Side-chain swaps in a nanobody against Imm1

Our target was the immunity protein Imm1.

Target sequence: MSVRLNKKALEHARKLVKQGKVVHDERDDWSEDAPSTDDENRFIDKHGWDEYALWHLGEDPDASEETKGRFSFPYGDFSKVHRCAVISLESRAAQNDHDDIAEETKRLLERIDGE

Starting nanobody sequence: QVQLQESGGGLVQPGGSLRLSCAASGFPFSSHLMSWVRQAPGKGLEVVSDIWGGESFIYYADSVRGRFTISRDNAKNTLYLQMNSLKPEDTAVYYCAKLGYKTGTITIDYRGPGTQVTVSS

Modelled complex:
């Protein structure tokens, strides 16, 4: 059970931020655009597991390749990065001793807030 | 006014199961990230699991992954935590929480009074 940083997903998230594809929650409330289970399943059906993986900063190499359980630390809605998700991920990664994910998530948040 | 009420805790032997429920009211439940957090004796709060309003983005702490399942019923404004293969280290007060977001951190906006889970060998 050793979740590690998905570097391809990190590059994907950074590109989205540079392109301005970020949902900014300026209040501490939820975004109405959070995907449903049906949205997630449709995304996997249409785009495949490799694309699903790009939306998760954590990957467990011991899990089956085509399962949702392989991927953790989602950061967006399959279209845009969600600022509130990135905030959530920093704390979650630090809590679980995933220091590399926590550090990169913090840097991603700084880019979101600085751009 | 926001109200969160947990239920379903109790005393269980190692390897056992419990299902926690949280009744929510006073806010648009279906559009909010909901969480289970726990506090073991003498320890700080640990976020056990999150579920976004869309039900698809789910987080589990490494300590519970594969054993616990979070779910929600947005029509009933109810949050659930199915806890299987319970271990003594799962002993804690479990809180249903509505989280807030601040720059660089997550805060607990509201939580219920909690429900005690005791796993005793």
């Amino acid at each position: 059970m050793s979740v590690r940083l998905n570097k391809k997903a990190l590059e994907h998230a950074r590109k989205l931020v540079k392109q301005g594809k970020v949902v900014h929650d300026e209040r501490d409330d939820w975004s109405e655009d959070a995907p449903s289970t049906d949205d997630e399943n449709r995304f996997i059906d249409k785009h495949g597991w490799d694309e699903y993986a790009l939306w998760h900063l954590g990957e467990d190499p011991d899990a089956s390749e085509e399962t949702k359980g392989r991927f953790s630390f989602p950061y967006g809605d399959f279209s845009k990065v969600h600022r509130c998700a990135v905030i959530s991920l920093e704390s979650r990664a630090a809590q679980n001793d995933h220091d590399d994910i926590a550090e990169e998530t913090k840097r991603l948040l700084e880019r979101i807030d600085g751009e | 006014q926001v109200q969160l009420q947990e239920s379903g805790g109790g005393l269980v032997q190692p390897g056992g199961s419990l299902r926690l429920s949280c009744a929510a009211s006073g806010f648009p439940f279906s559009s909010h990230l909901m969480s289970w957090v726990r506090q073991a004796p003498g320890k700080g709060l640990e976020v056990v699991s999150d579920i976004w309003g869309g039900e698809s983005f789910i987080y589990y702490a490494d300590s519970v992954r594969g054993r616990f399942t979070i779910s929600r019923d947005n029509a009933k404004n109810t949050l659930y935590l199915q806890m299987n293969s319970l271990k003594p280290e799962d002993t804690a007060v479990y809180y249903c929480a509505k989280l807030g977001y601040k720059t660089g951190t997550i805060t607990i906006d509201y939580r219920g009074p909690g429900t005690q889970v005791t796993v005793s060998s």

Every structure and outcome here was predicted by computer, and none was measured at the bench.

The first candidate carried Glu55→His in the binder's CDR2, where the glutamate only grazed the target's Pro35 and Thr37. In short, predicted binding moved in neither direction. The histidine grazed the same two residues, which suggested that neither side chain contributed much from this spot. The starting design remained the parent sequence, the one on which further swaps were made.

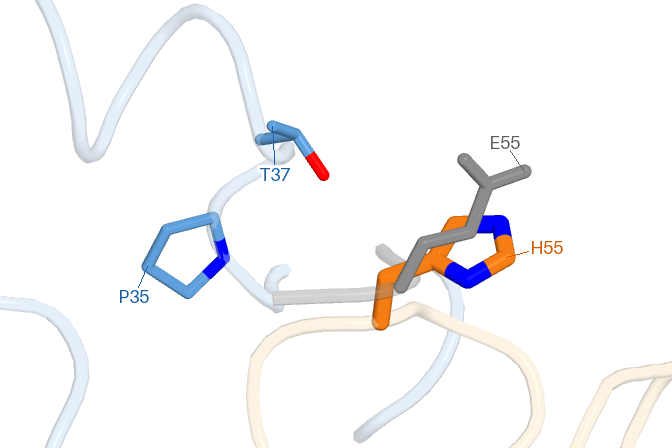
Glu55→His beside target Pro35 and Thr37, with the old side chain in gray, the new one in orange and the target's residues in blue. Each close-up shows one of several predicted models, with close polar atoms joined by dashes; the text goes by what most predictions agree on, which may be fewer bonds.

Next came Leu99→Lys in CDR3, where the leucine lightly touched the target's Arg92. This mutant was expected to bind far less avidly than the parent sequence. It could not be placed reliably on the target, so there were no new contacts to read. A positive charge close to an arginine was a plausible cause, and the leucine stayed.

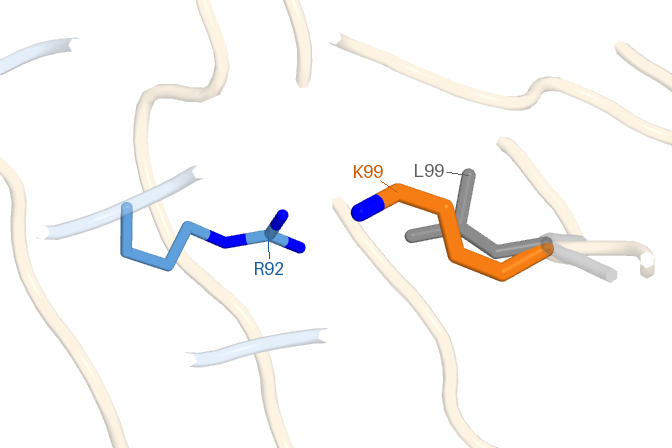
Leu99→Lys, laid onto the parent sequence's pose, near target Arg92.

Gly54→His changed a CDR2 glycine whose backbone was hydrogen-bonded to the backbone of target Thr37. Edited this way, the binder was predicted to hold the target about as strongly as before. The histidine rested on target Ala34, and the hydrogen bond was gone. The binder's Trp52 traded target Ala34 for Ser88, while its Phe57 picked up target Ala85 and its Tyr101 reached target Glu26. Gains and losses apparently balanced, and the swap was not kept.

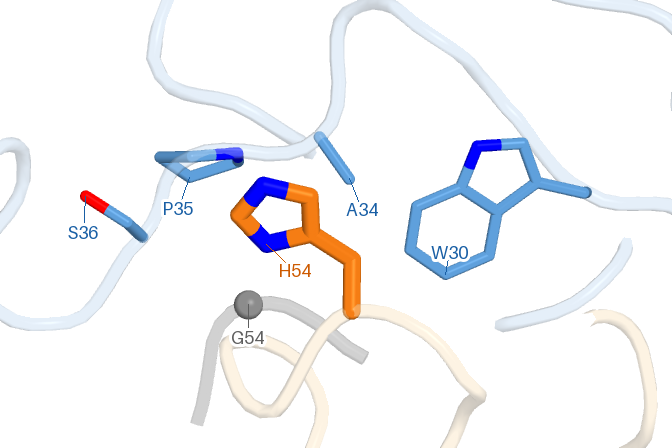
Gly54→His with target Trp30, Ala34, Pro35 and Ser36.

Gly54→Ser replaced that same glycine, with its backbone bond to target Thr37. When we examined computed binding, the result was a loss relative to the parent sequence. No dependable bound arrangement emerged. Simple crowding was a poor explanation, since the much larger histidine had been tolerated, so the cause stayed unclear. Glycine was retained.

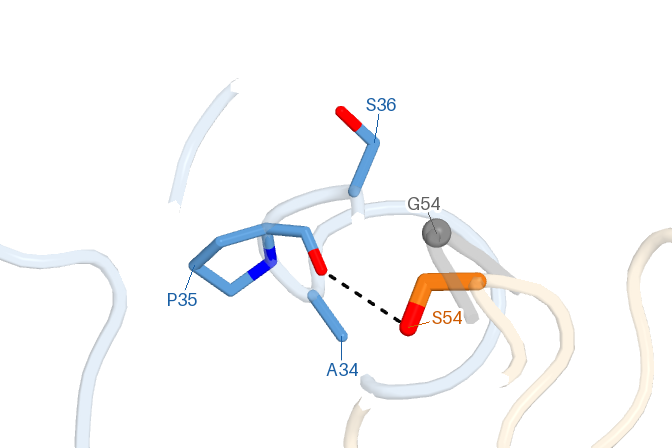
Gly54→Ser with target Ala34, Pro35 and Ser36.

The next candidate combined Ser31→Val in CDR1, Ser56→Asn in CDR2 and Gly104→Tyr in CDR3. The binder's Ser31 had brushed the target's Trp30 and Ser31, and its Gly104 had skimmed target Ile87, Glu90 and Leu109. Ser56 was more engaged, hydrogen-bonding to the backbone of target Pro35 and Ser36 and resting against Thr37 and Glu40. Looking at the trio, the predicted verdict on binding was strongly unfavorable. The binder's position became uncertain, and all three swaps were dropped. Disturbing the hydrogen bonds of Ser56 was a reasonable suspect, but no candidate tested that swap alone.

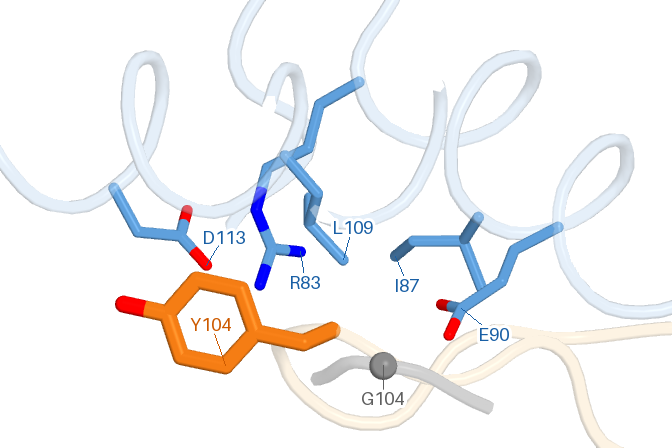
Gly104→Tyr, overlaid on the parent sequence's pose, with target Arg83, Ile87, Glu90, Leu109 and Asp113.

Tyr101→Phe removed the hydroxyl from a CDR3 ring that lay against Cys84, Ile87 and Ser88 on a target helix. With this swap introduced, the modelled affinity rose. The phenylalanine kept Cys84 and Ile87 and let go of Ser88. Both remaining partners were nonpolar, so the patch probably suited a ring with no hydroxyl to pull away from water. This candidate became the parent sequence.

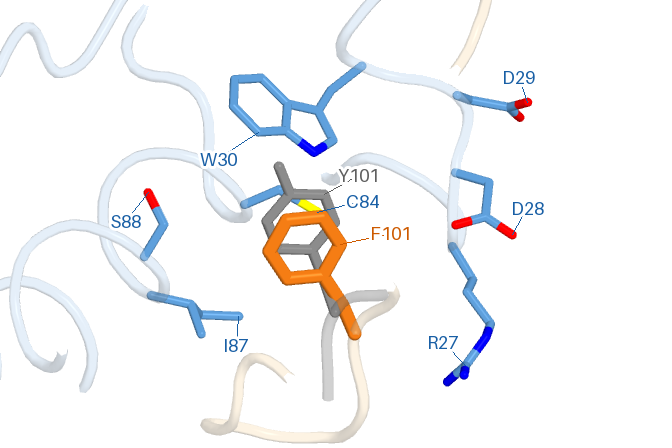
Tyr101→Phe among target residues including Trp30, Cys84, Ile87 and Ser88.

Phe57→His altered a CDR2 ring that nestled against the target's loop residues Pro35, Pro74 and Gly76. The direction of predicted binding was steeply downward. No trustworthy complex was obtained. Proline and glycine offer good surfaces for a nonpolar aromatic face, and the smaller, more polar histidine likely covered them poorly. Phe57 stayed.

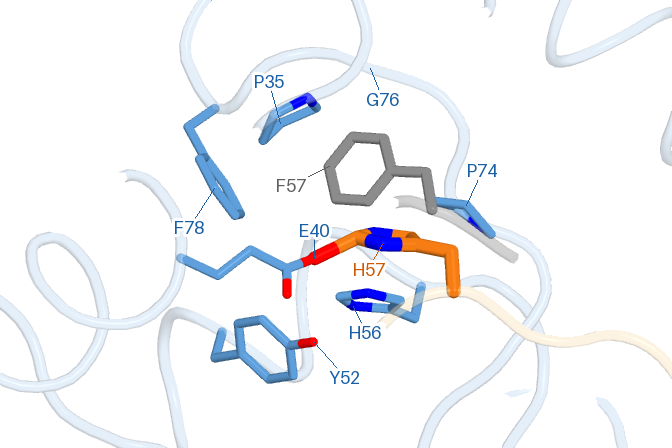
Phe57→His among target residues including Pro35, Glu40, Pro74 and Gly76.

Then Pro28→Thr and Phe29→Ile in CDR1 arrived together with Leu99→Met in CDR3. Neither CDR1 residue had a consistent partner on the target, and the leucine just reached target Asp28 and Arg92. The triple mutant was expected to bind much as the parent sequence did. The new CDR1 residues likewise found no lasting partner, the methionine grazed target Arg92, and the binder's Trp52 gained target Ser88. A tie could have meant three harmless swaps or effects that cancelled. The parent sequence was unchanged.

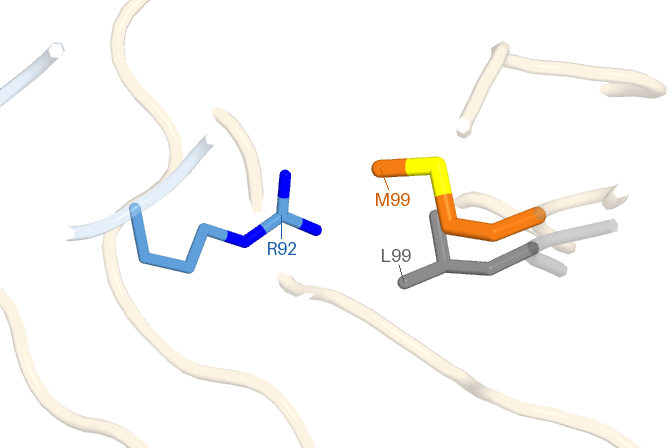
Leu99→Met, from the triple swap, beside target Arg92.

Lys98→Tyr changed a CDR3 residue that made no sustained contact with the target. So edited, the binder was predicted to bind less strongly. The tyrosine also stayed out of regular contact, although the binder's Ser31 gained a backbone hydrogen bond to the target's Ser31. The contacts did not explain the loss, and the swap was set aside.

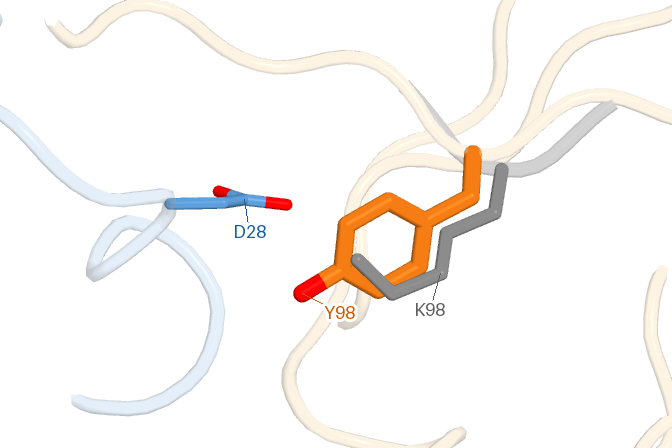
Lys98→Tyr with target Asp28.

Leu99→Met then appeared alone, replacing the leucine at the fringe of target Asp28 and Arg92. Here the result for computed binding was a gain over the parent sequence. The methionine touched the same pair just as lightly, so the contacts offered no explanation. Perhaps a flexible, uncharged chain fitted better than branched leucine while avoiding the charge that lysine had brought. The result also hinted that the two CDR1 swaps had masked a benefit earlier. Met99 joined Phe101 in the parent sequence.

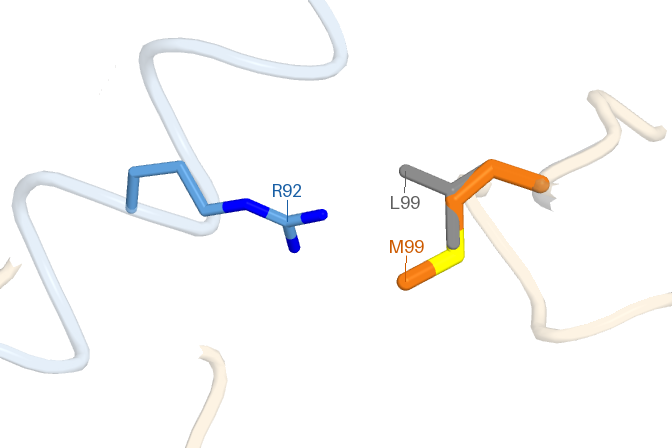
Leu99→Met as a single swap, beside target Arg92.

Ser35→Arg came at the end of CDR1, where the small serine made only glancing contact with target Arg92. For this swap, the modelled binding verdict was heavily unfavorable. The nanobody had no well-defined placement. A bulky positive side chain may have repelled Arg92 or crowded its salt bridge with the binder's Asp50. The serine was kept.

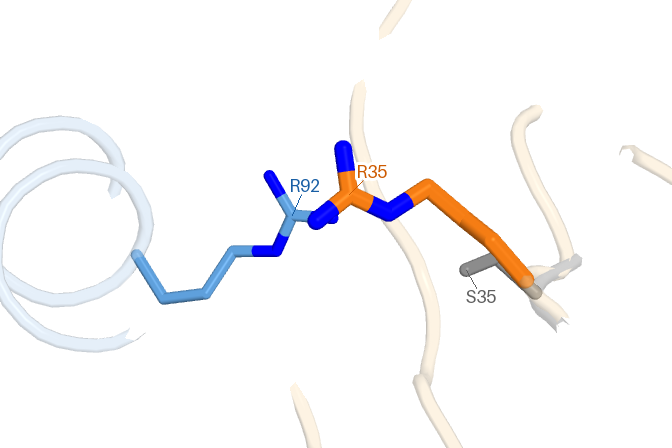
Ser35→Arg, superimposed on the parent sequence's pose, near target Arg92.

Another candidate joined Glu55→Tyr in CDR2 with Met99→Asp and Gly100→Lys in CDR3. The old contacts were all faint: Glu55 with target Pro35 and Thr37, Met99 with target Asp28 and Arg92, and Gly100 with that same Asp28. With these swaps introduced, the predicted affinity fell sharply. The bound geometry was unresolved, and no single swap could be blamed. Still, both candidates with a charge at binder position 99 had now fared badly, consistent with a preference for an uncharged residue there. None of the three was carried forward.

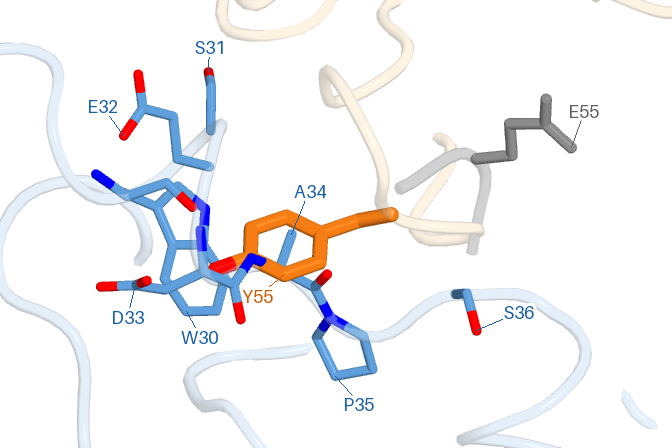
Glu55→Tyr, laid onto the parent sequence's pose, along the target stretch from Trp30 to Ser36.

Tyr59→Lys replaced a CDR2 tyrosine that pressed against target Phe73 and Arg92 and hydrogen-bonded to target Gln95 and Asn96. In summary, computed binding went a long way down. No credible docked structure came out. Lysine probably could not stand in for a broad ring with a polar tip, and it again put positive charge near Arg92. The tyrosine remained.

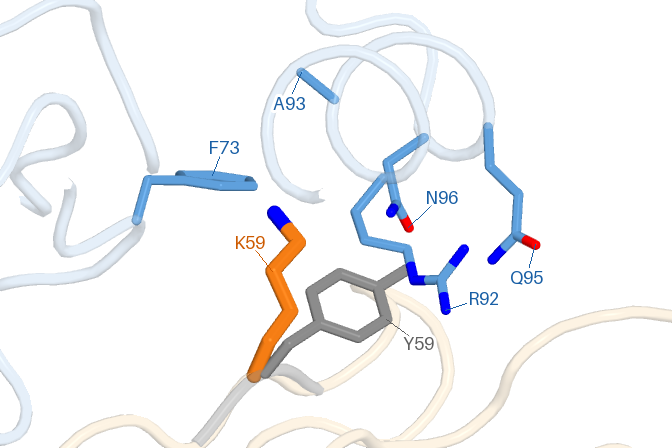
Tyr59→Lys, overlaid on the parent sequence's pose, with target Phe73, Arg92, Ala93, Gln95 and Asn96.

Ser31→Val, Phe57→Ile and Phe101→Tyr then changed one residue in each CDR. In the parent sequence, the binder's Ser31 now touched and hydrogen-bonded to target Glu32. Phe57 lay against target Trp30, Pro35, Pro74 and Gly76, and Phe101 against target Cys84 and Ile87. This mutant was expected to bind much less avidly than the parent sequence.

Val31 merely brushed target Asp28, and Ile57 kept only target Trp30. Tyr101 held target Ile87 and hydrogen-bonded to Arg83 but lost Cys84, while the binder's Trp52 lost target Ala85. Giving up the proline surface probably hurt, as did undoing the earlier swap at position 101, though their shares could not be separated. The candidate was discarded.

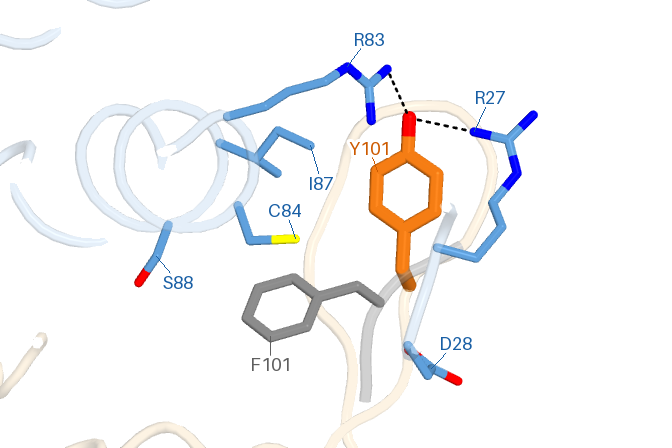
Phe101→Tyr with target Arg27, Asp28, Arg83, Cys84, Ile87 and Ser88.

Ile106→Phe enlarged a CDR3 side chain that sat against target Ser88. With that change, the binder was predicted to hold the target less strongly. The phenylalanine reached target Ser91 as well as Ser88, but the binder's Tyr59 came away from target Phe73. The larger ring may have bought a local contact at the cost of a more useful one elsewhere. Isoleucine stayed.

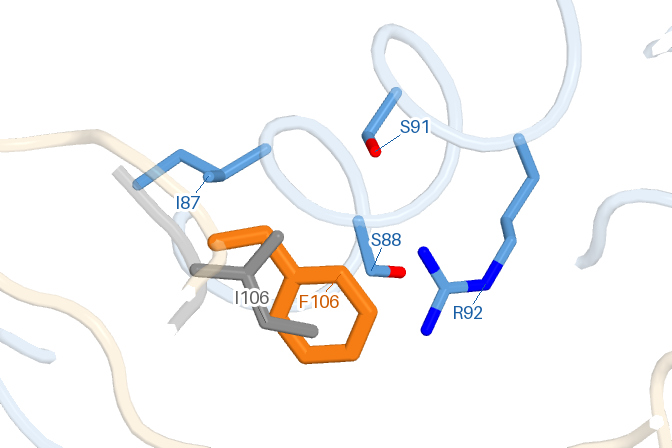
Ile106→Phe with target Ile87, Ser88, Ser91 and Arg92.

Ser31→Arg, Glu55→Gly and Gly104→Lys again spanned the three CDRs. The binder's Ser31 had leaned on target Glu32 and hydrogen-bonded to it, Glu55 had grazed target Pro35 and Thr37, and Gly104 had skimmed target Arg83, Ile87 and Leu109. When we examined predicted binding, the result was a gain over the parent sequence.

Lys104 lay along target Leu109 and formed salt bridges with target Asp113 and Glu115. Nearby, the binder's Thr103 gained a backbone hydrogen bond to target Arg83, and its Ile106 reached target Arg92. Arg31 only brushed the target's Ser31 and Glu32, and Gly55 kept the same faint contacts as the glutamate. Lysine looked the likeliest contributor, with its carbon chain on a leucine and its charge beside two acids, but it was never tested alone. All three swaps were kept.

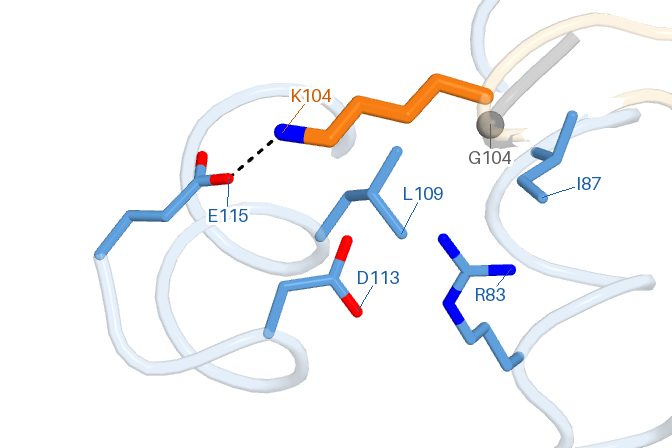
Gly104→Lys with target Arg83, Ile87, Leu109, Asp113 and Glu115.

That candidate was the best of the series. It differed from the start by Ser31→Arg, Glu55→Gly, Leu99→Met, Tyr101→Phe and Gly104→Lys, ranked far above it in predicted binding, and had a confidently modelled interface.

Final nanobody sequence: QVQLQESGGGLVQPGGSLRLSCAASGFPFSRHLMSWVRQAPGKGLEVVSDIWGGGSFIYYADSVRGRFTISRDNAKNTLYLQMNSLKPEDTAVYYCAKMGFKTKTITIDYRGPGTQVTVSS

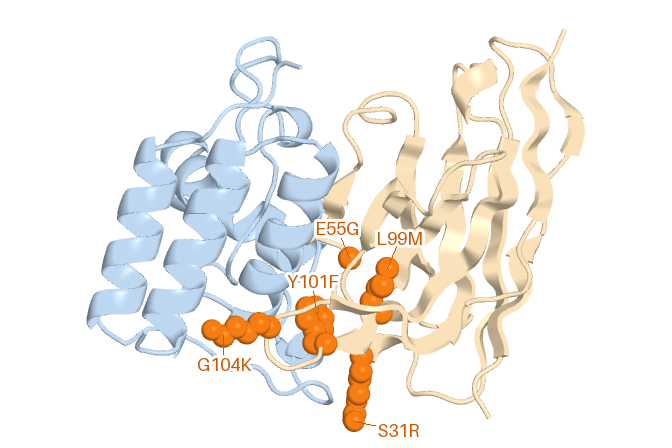
The whole final complex, with the target in pale blue, the binder in pale orange and the side chains that differ from the start as orange spheres.

So what did Imm1 want from a binder? In CDR2, the predictions favored a nonpolar aromatic ring at position 57 against target Pro35, Pro74 and Gly76, and a tyrosine at 59 to pack on target Phe73 and Arg92 while bonding to Gln95 and Asn96. The best model also placed Asp50 in a salt bridge with target Arg92, Trp52 against target Trp30, Cys84 and Ala85, and a small hydrogen-bonding serine at 56 by target Pro35. Framework residues Val47, Asp62 and Arg65 added contacts, though they, like Asp50 and Trp52, were never varied.

In CDR3, the predictions favored methionine at 99, phenylalanine over tyrosine at 101, and isoleucine over phenylalanine at 106. With less certainty, they favored a long, positive side chain at 104, reaching target Asp113 and Glu115. They disfavored serine at binder position 54, tyrosine at 98 and histidine at 57. Most consistently, they went against positive charge at binder positions 35, 59 and 99, all neighbors of the target's Arg92.